Side-chain replacements in a minibinder against a bacterial protein

The target is a bacterial pyridoxamine 5'-phosphate oxidase N-terminal domain-containing protein.

Target sequence: MAILTEDMKRTVREQRLAFIATVCADGTPNLSPKGTISVWDDDHLIFADLASPGTMENLRSNPAIEINVVDAFLRKGYRFKGTASIPTSGPDPAASVKDYTGPDRGIRTNLSASIRDVVLIKVDHAAPLISPAYDSGAAEAQVRDQWEEHWDTLTNVFHGTAATEV

Starting binder, the first reference: SFLKQAIAVILFNELRDSPEFDDALDRIEEEAKKRGLGHLAKGGLEAVRNADDDRLSAAILAFLQSIEDEDDRDEVLDIIEDVLDEALQ

Predicted starting complex, target first:
């Protein structure tokens, strides 16, 4: 039976940001955000290594991984516990440094060229993360409206329209 | 290669909600045609365009797997990377 439900896949797709927990060699936790989290299939997630040498080192020595994806407005999400694999052993075959030594007109590095490797996660267990706000029977629309209003208030206090992050 | 296919899946998922998604698919097909690969790309790209959001990755992988020759597949993947990278800027 597939582990990733339709709602889990929707949550990953819509939130685009995951927090990745890995285990360091000394047994302490490592937590790293990943903006490229994607659904691979009904049992797997995937993300790109853009510049996370600690995360990758941890996963090569200990494949245990946990992933949180949370909708900040609904205050719901999922945690996914799984086993990571790094299916490639080398860098991108054409991984040459692009030369930006001249005046660079705000040109971003290509996303594909920035990807050093990928991490495929077999999801072993998934569980919901749900705000206590729902314990009293609040509707999702109500919770979303309250948090949208809250963030609008904070954004207007600081500097207006928020920039898109990833 | 597997890495190239994974990159394509990630890039398509990053662009999915952009108003430029459909235009990007058209550009991939156009560029493939210029290289004599149009017959390999057309049907699969339509499947990607029409995929439900929760089936997008599966549609992309099915498209890529339908291209049996590895060199042709890698060339299509290079086109995908170039077009999607530009669209994501």
């Amino acid at each position: 039976m597939a582990i990733l439900t339709e709602d889990m896949k929707r949550t990953v797709r819509e939130q685009r940001l995951a927090f990745i927990a890995t285990v360091c060699a000394d047994g302490t936790p490592n937590l790293s955000p990943k903006g490229t989290i994607s659904v691979w299939d009904d049992d797997h997630l995937i993300f790109a290594d853009l510049a996370s040498p600690g995360t990758m080192e941890n996963l090569r020595s200990n494949p245990a991984i946990e992933i949180n994806v949370v909708d900040a407005f609904l205050r719901k999400g999922y945690r996914f516990k799984g086993t990571a694999s790094i299916p490639t052993s080398g860098p991108d075959p054409a991984a040459s440094v692009k030369d930006y030594t001249g005046p660079d007109r705000g040109i971003r590095t290509n996303l594909s060229a920035s990807i050093r490797d990928v991490v495929l996660i077999k999801v072993d267990h998934a569980a919901p993360l749900i705000s206590p706000a729902y314990d009293s029977g609040a509707a999702e629309a109500q919770v979303r409206d309250q948090w949208e209003e809250h963030w609008d208030t904070l954004t207007n206090v600081f500097h207006g329209t928020a920039a898109t992050e990833v | 290669s597997f890495l190239k296919q994974a990159i394509a899946v990630i890039l398509f998922n990053e662009l999915r909600d952009s108003p430029e998604f459909d235009d990007a698919l058209d550009r991939i097909e156009e560029e493939a045609k210029k290289r004599g690969l149009g017959h390999l790309a057309k049907g699969g790209l339509e499947a990607v365009r029409n995929a439900d959001d929760d089936r997008l990755s599966a549609a992309i992988l099915a498209f890529l797997q339908s291209i049996e020759d590895e060199d042709d597949r890698d060339e299509v993947l290079d086109i995908i990377e170039d077009v999607l990278d530009e669209a994501l800027q």

All structures and binding outcomes here are computed predictions, and none has been measured.

1. Q: What does R55W, in a loop of the binder, do to binding?

A: It is predicted to weaken binding greatly. Binder R55 forms a salt bridge with target D42, although it also lies near the positive charge of target K9. Tryptophan removes both the attraction and the repulsion, and the mutant cannot be placed reliably on the target. A bulky, uncharged ring probably suits these charged surroundings poorly. The starting binder remains the reference.

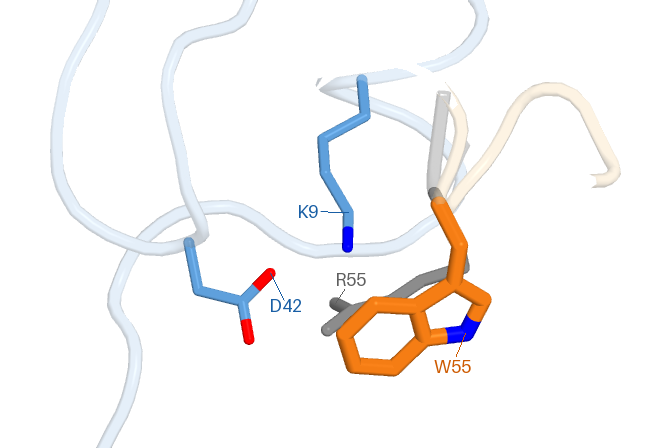
R55W laid onto the reference pose, with the old side chain in gray, the new one in orange, and target K9 and D42 in blue. These views use one predicted model apiece and draw its polar contacts as dashes; only those that persist from model to model count as bonds in the text.

2. Q: How does the binder fare with F2Q, at the start of helix 1?

A: Predicted binding weakens. Binder F2 rests against target W40 and P87, two ring-shaped side chains that make good partners for an aromatic group. With polar glutamine there is no dependable model of the complex, so the loss of that nonpolar fit is only a likely explanation. F2 stays.

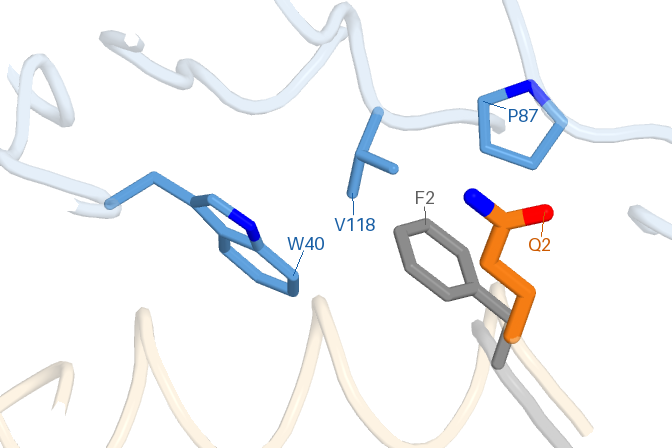
F2Q, shown with target W40, P87 and V118.

3. Q: What follows from A62D, which puts a negative charge in binder helix 4?

A: Binding is predicted to stay about the same. Neither alanine nor aspartate makes a lasting contact with the target here, which plausibly explains why the charge is tolerated. The replacement is not carried forward.

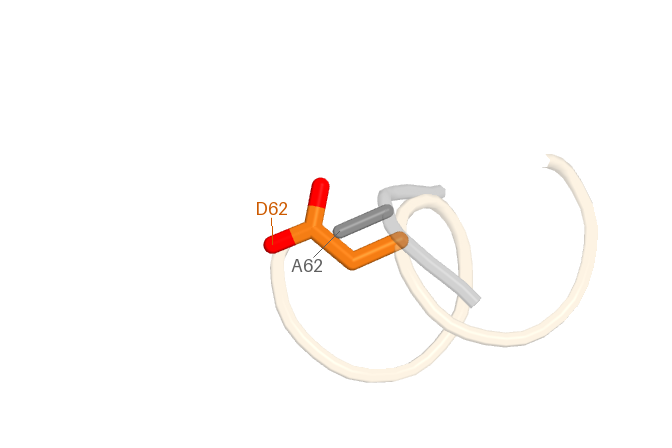
A62D, with no target residue near enough to be drawn.

4. Q: A6I enlarges a nonpolar side chain in binder helix 1. What is the effect?

A: A large loss of binding is predicted. The methyl group of binder A6 sits against target W40 and V118, whereas the isoleucine mutant finds no convincing position on the target. The helix seems to approach too closely here to leave room for a branched side chain. The reference keeps A6.

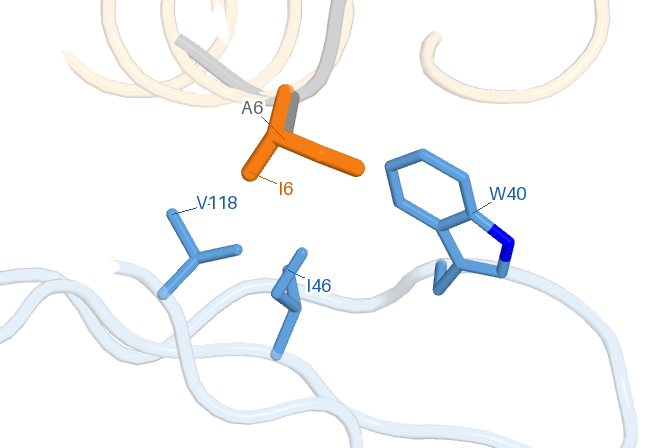
A6I laid onto the reference pose, beside target W40, I46 and V118.

5. Q: What happens with F2T in binder helix 1?

A: This replacement is predicted to weaken binding and is set aside. The mutant's placement is too uncertain for its contacts to be read. Threonine is short and partly polar, so it probably cannot cover target W40 and P87 as the phenylalanine ring does.

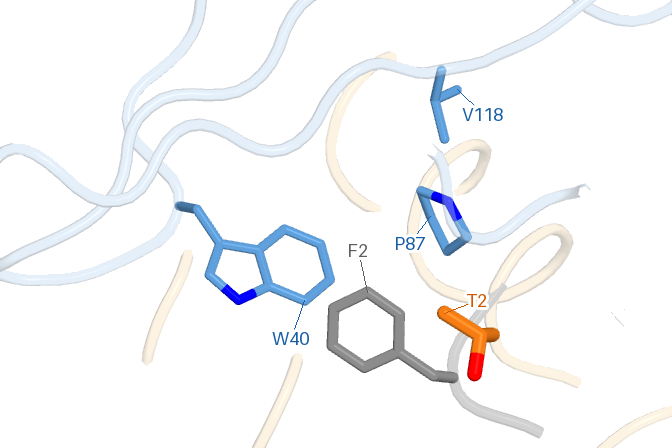
F2T, with target W40, P87 and V118 nearby.

6. Q: How does A6F, which adds an aromatic ring to binder helix 1, compare with the reference?

A: Modelled binding is far weaker. Alanine's fit against target W40 and V118 gives way to a complex with no trustworthy arrangement. Isoleucine and phenylalanine differ in shape but fare alike, which suggests that size matters more here than added hydrophobic surface. A6 is retained.

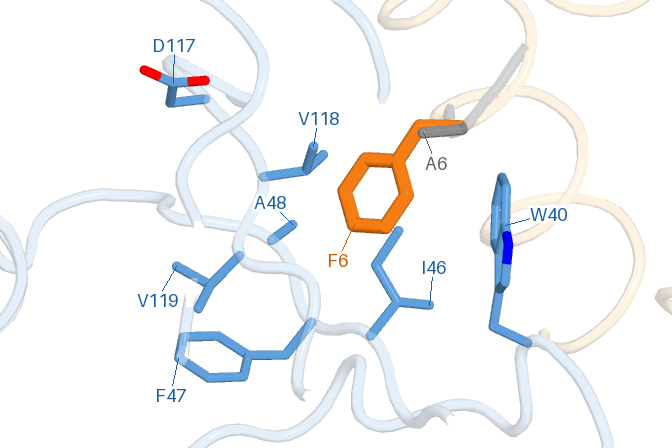
A6F laid onto the reference pose, among target residues including W40, I46, F47, A48 and V118.

7. Q: E14Q exchanges an acid for an amide in binder helix 1. What is the result?

A: It is predicted to strengthen binding greatly, and this mutant becomes the reference. Binder E14 has a salt bridge to target R16 and a hydrogen bond from its own backbone to the same residue. Q14 gives up the salt bridge, keeps the backbone bond and adds a hydrogen bond to the backbone of target G35. An amide can donate a hydrogen bond where a carboxylate cannot, which may suit this target loop better. Elsewhere, binder D54 gains contact and a salt bridge with target K9, and these may contribute too.

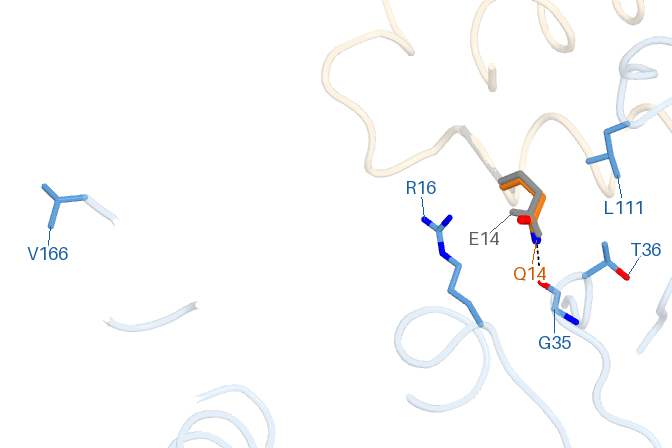
E14Q, with target residues including R16, G35, T36 and L111.

8. Q: With Q14 in place, what does L3S in binder helix 1 do?

A: The prediction is for weaker binding. Binder L3 lies against D117 and V118 on a target strand, while serine only grazes target P87. The salt bridge from binder D54 to target K9 also disappears. A small polar side chain apparently cannot supply the coverage that leucine gives this strand, and L3 stays.

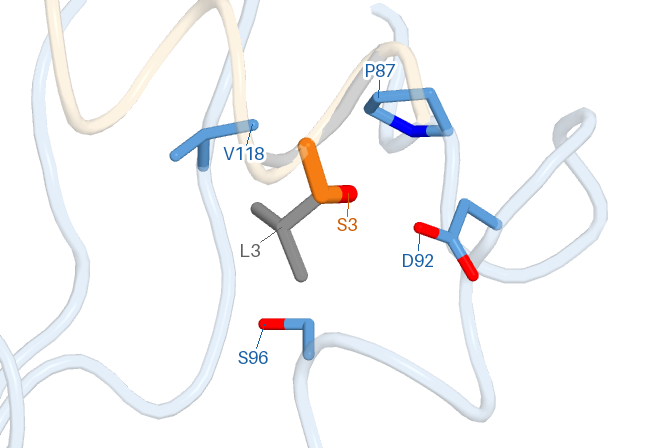
L3S with the reference binder laid onto the mutant's pose, near target P87, D92, S96 and V118.

9. Q: What is the outcome of E81Y, in binder helix 5?

A: Binding is predicted to strengthen, so Y81 joins Q14 in the reference. Both glutamate and tyrosine touch target S112. The new contacts arise elsewhere: binder L3 meets target T88, binder Q14 meets target T36, and binder D54 forms a salt bridge with target R13. The neutral ring may help the whole binder settle, but its own contact does not explain the gain.

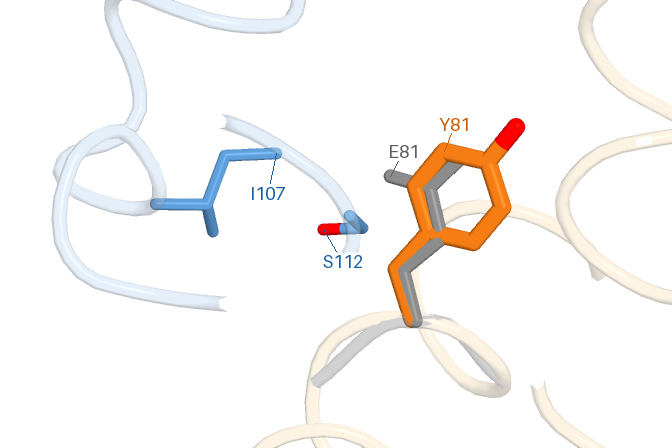
E81Y with the preceding reference laid onto the mutant's pose, beside target I107 and S112.

10. Q: How does I10Y, in binder helix 1, affect the complex?

A: It weakens predicted binding. Binder I10 nestles among target T36, I46, F47, A48 and V118, a mostly nonpolar patch. In the mutant the binder sits differently, and Y10 has no persistent partner on the target. Tyrosine is probably too long, or too polar at its tip, for the space that isoleucine fills. The reference is unchanged.

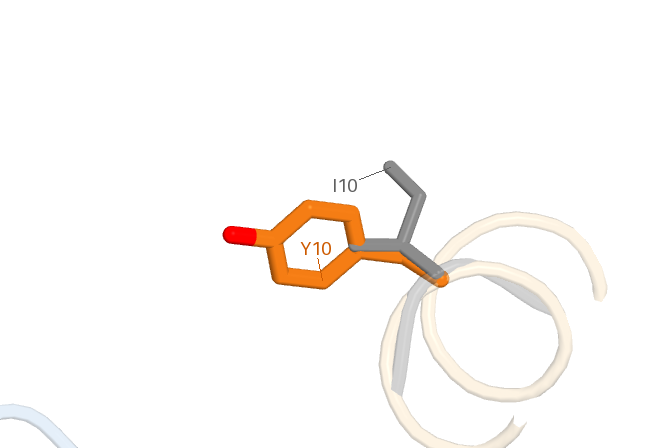
I10Y with the reference binder laid onto the mutant's pose and no target residue close enough to show.

11. Q: What happens when L11V in binder helix 1 is combined with D82S in helix 5?

A: Together they are predicted to weaken binding sharply, and neither is kept. Binder L11 reaches target L111 and S112, but the shorter valine reaches only L111. Binder I7, N13 and Q14 also lose their contacts with target S112, S38 and T36, respectively. Binder position 82 has no stable target contact before or after. The loosening along helix 1 makes L11V a plausible cause, though the two replacements are not tested separately.

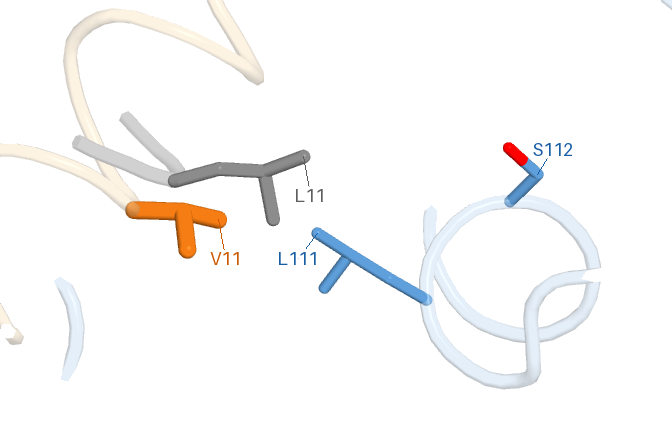
L11V, shown with target L111 and S112.

12. Q: F2M puts a flexible nonpolar side chain in binder helix 1. How does it do?

A: Weaker binding is expected. Methionine keeps the contact with target W40 but loses the one with target P87. Hydrophobic character alone therefore seems insufficient, and the broad ring of phenylalanine may be what lets it meet both. F2 remains.

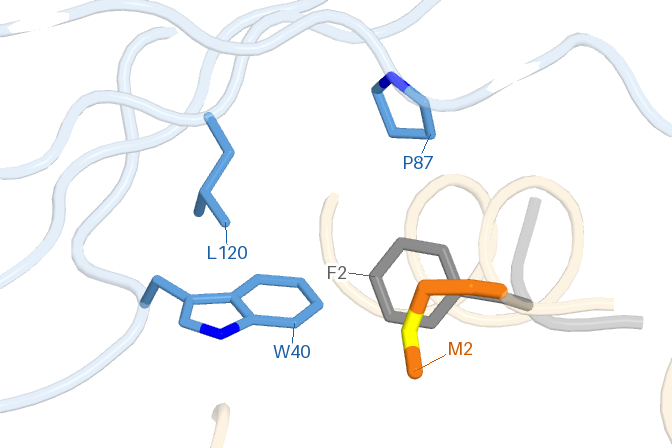
F2M, alongside target W40, P87 and L120.

13. Q: What comes of lengthening an amide side chain in binder helix 1 with N13Q?

A: The mutant is predicted to bind more weakly, so N13 is kept. Asparagine and glutamine both lie against target S38, and the contacts offer no explanation for the difference.

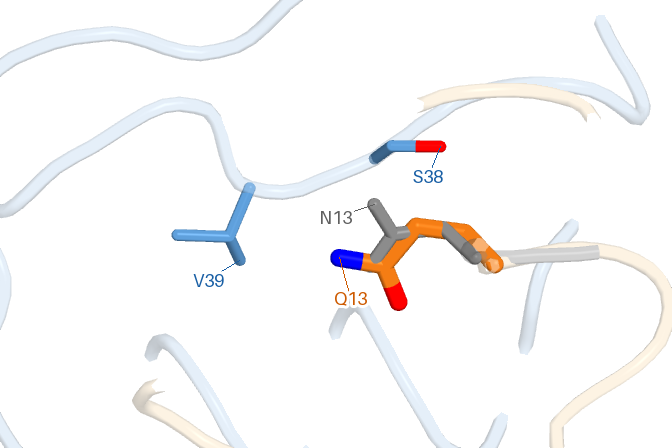
N13Q, next to target S38 and V39.

14. Q: What is the combined effect of D54N in a binder loop and D78E in helix 5?

A: The pair is predicted to strengthen binding, and both enter the reference. Binder D54 has salt bridges with target K9 and R13 but sits close to the negative charge of target E6. N54 still touches K9 and trades the salt bridges for hydrogen bonds to the backbone of target E6 and R10 and to the side chains of E6 and R13. Binder R55 gains a salt bridge with target E6, although binder D52 now brings a like charge near it. A neutral amide may suit this target helix of mixed charge better than an acid does. Binder position 78 makes no regular target contact in either form, but the gain cannot be assigned to D54N alone.

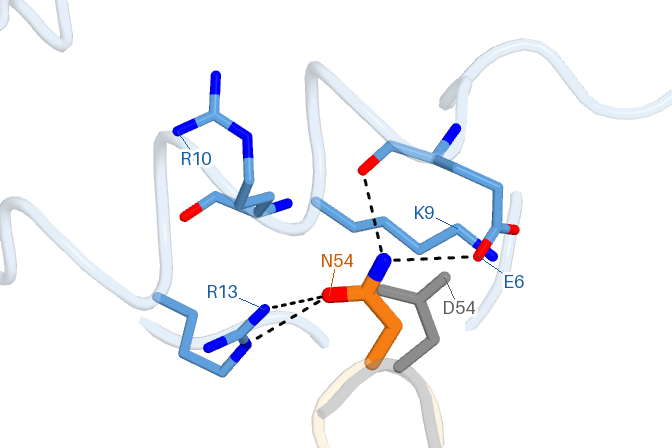
D54N, with target E6, K9, R10 and R13.

15. Q: What does I10Y do in helix 1 now that the binder carries N54 and E78?

A: Predicted binding falls steeply. Binder I10 contacts target T36, I46 and A48, whereas Y10 holds no consistent contact and the binder again shifts position. The same pattern in two backgrounds supports the inference that this patch does not accommodate tyrosine. I10 stays.

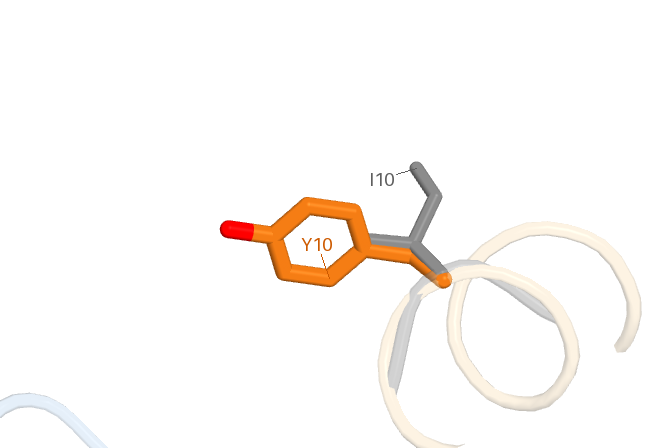
I10Y with the current reference laid onto the mutant's pose, without any target residue in drawing range.

16. Q: How does binding respond to Q89L, at the binder's C-terminus?

A: It is essentially unchanged in the prediction. Binder Q89 forms a hydrogen bond with target N110, while leucine has no lasting target contact. That bond appears to be worth little, perhaps because chain ends tend to be mobile and exposed to water. The reference keeps Q89.

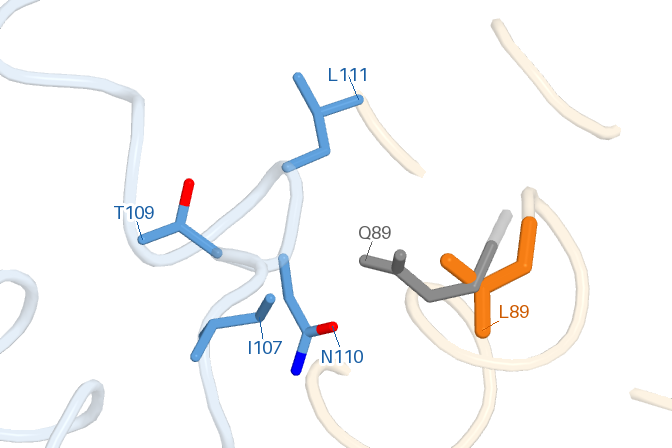
Q89L, near target I107, T109, N110 and L111.

17. Q: L88I moves the branch point of a side chain in binder helix 5. What follows?

A: No appreciable change in binding is predicted. Leucine and isoleucine each just brush target L111, so the exact shape probably matters little at this edge of the interface. The replacement is not adopted.

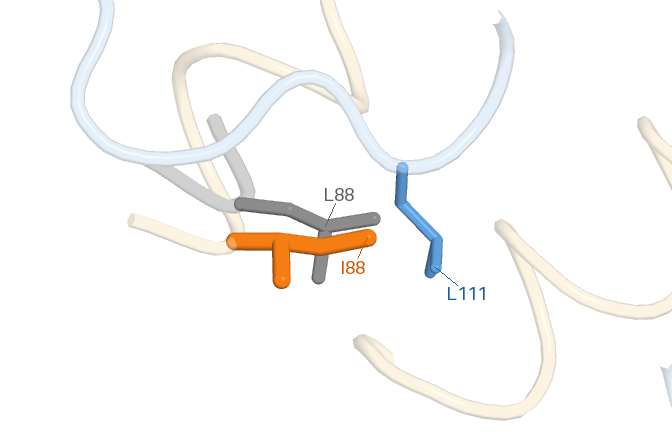
L88I, beside target L111.

18. Q: What is the effect of F2V in binder helix 1?

A: It is predicted to weaken binding, and F2 is retained. Valine keeps the contact with target P87 but loses target W40, the reverse of methionine. Taken with the glutamine and threonine mutants, this suggests that the position needs a side chain broad enough to span both target residues.

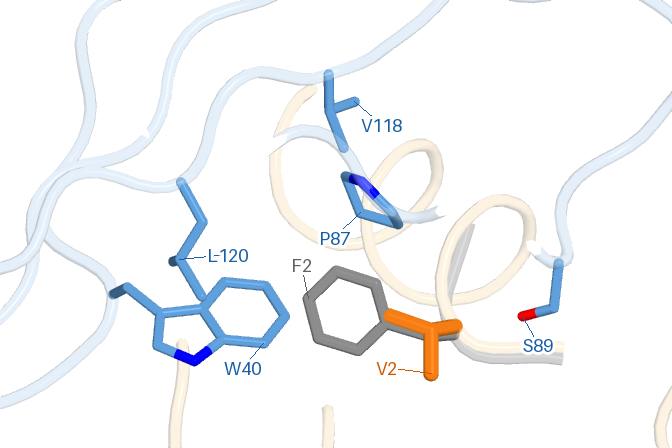
F2V, among target W40, P87, S89, V118 and L120.

The best design overall is mutant 14, which carries E14Q, D54N, D78E and E81Y. It is predicted to bind far more strongly than the starting binder, and its interface is modelled with confidence.

Final sequence: SFLKQAIAVILFNQLRDSPEFDDALDRIEEEAKKRGLGHLAKGGLEAVRNADDNRLSAAILAFLQSIEDEDDRDEVLEIIYDVLDEALQ

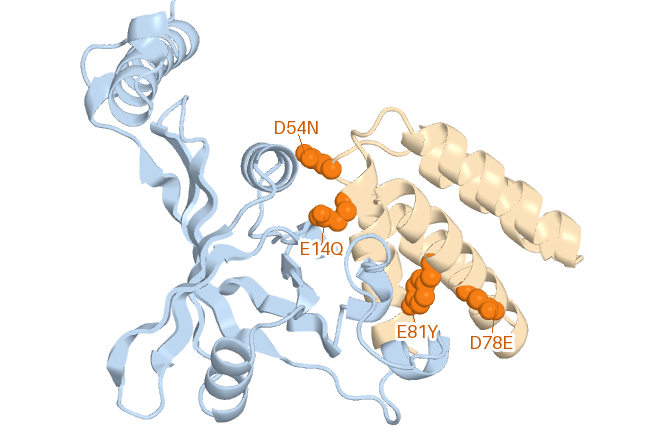
The whole final complex, with the target in pale blue, the binder in pale orange and the side chains that differ from the start as orange spheres.

The predictions favor a binder whose first helix lays closely fitted nonpolar side chains across the target's strands and the neighboring helix. They prefer phenylalanine at binder position 2 to span target W40 and P87, leucine at 3 against target D117 and V118, a small alanine at 6 against target W40 and V118, and isoleucine at 10 over target T36, I46 and A48. Leucine at 11 reaches target L111 and S112, though the evidence for it comes from a double mutant.

Around this core, the predictions favor neutral amides: glutamine at binder position 14 by target G35 and R16, asparagine at 13 by target S38, and asparagine at 54, tested only together with E78, against the target's charged helix. They also prefer arginine to tryptophan at binder position 55, and tyrosine to glutamate at 81. Binder V9, S57 and L61 meet target W40, binder D17 and D53 pair with target R16 and R13, and binder D85 hydrogen-bonds to target L111 and S112, but no mutant tests these positions.

The changes to avoid, by these predictions, are added bulk at binder position 6, tyrosine at 10, tryptophan at 55, loss of the ring at 2, serine at 3, a longer amide at 13, and L11V combined with D82S. The replacements tried at 62, 88 and 89 make little predicted difference.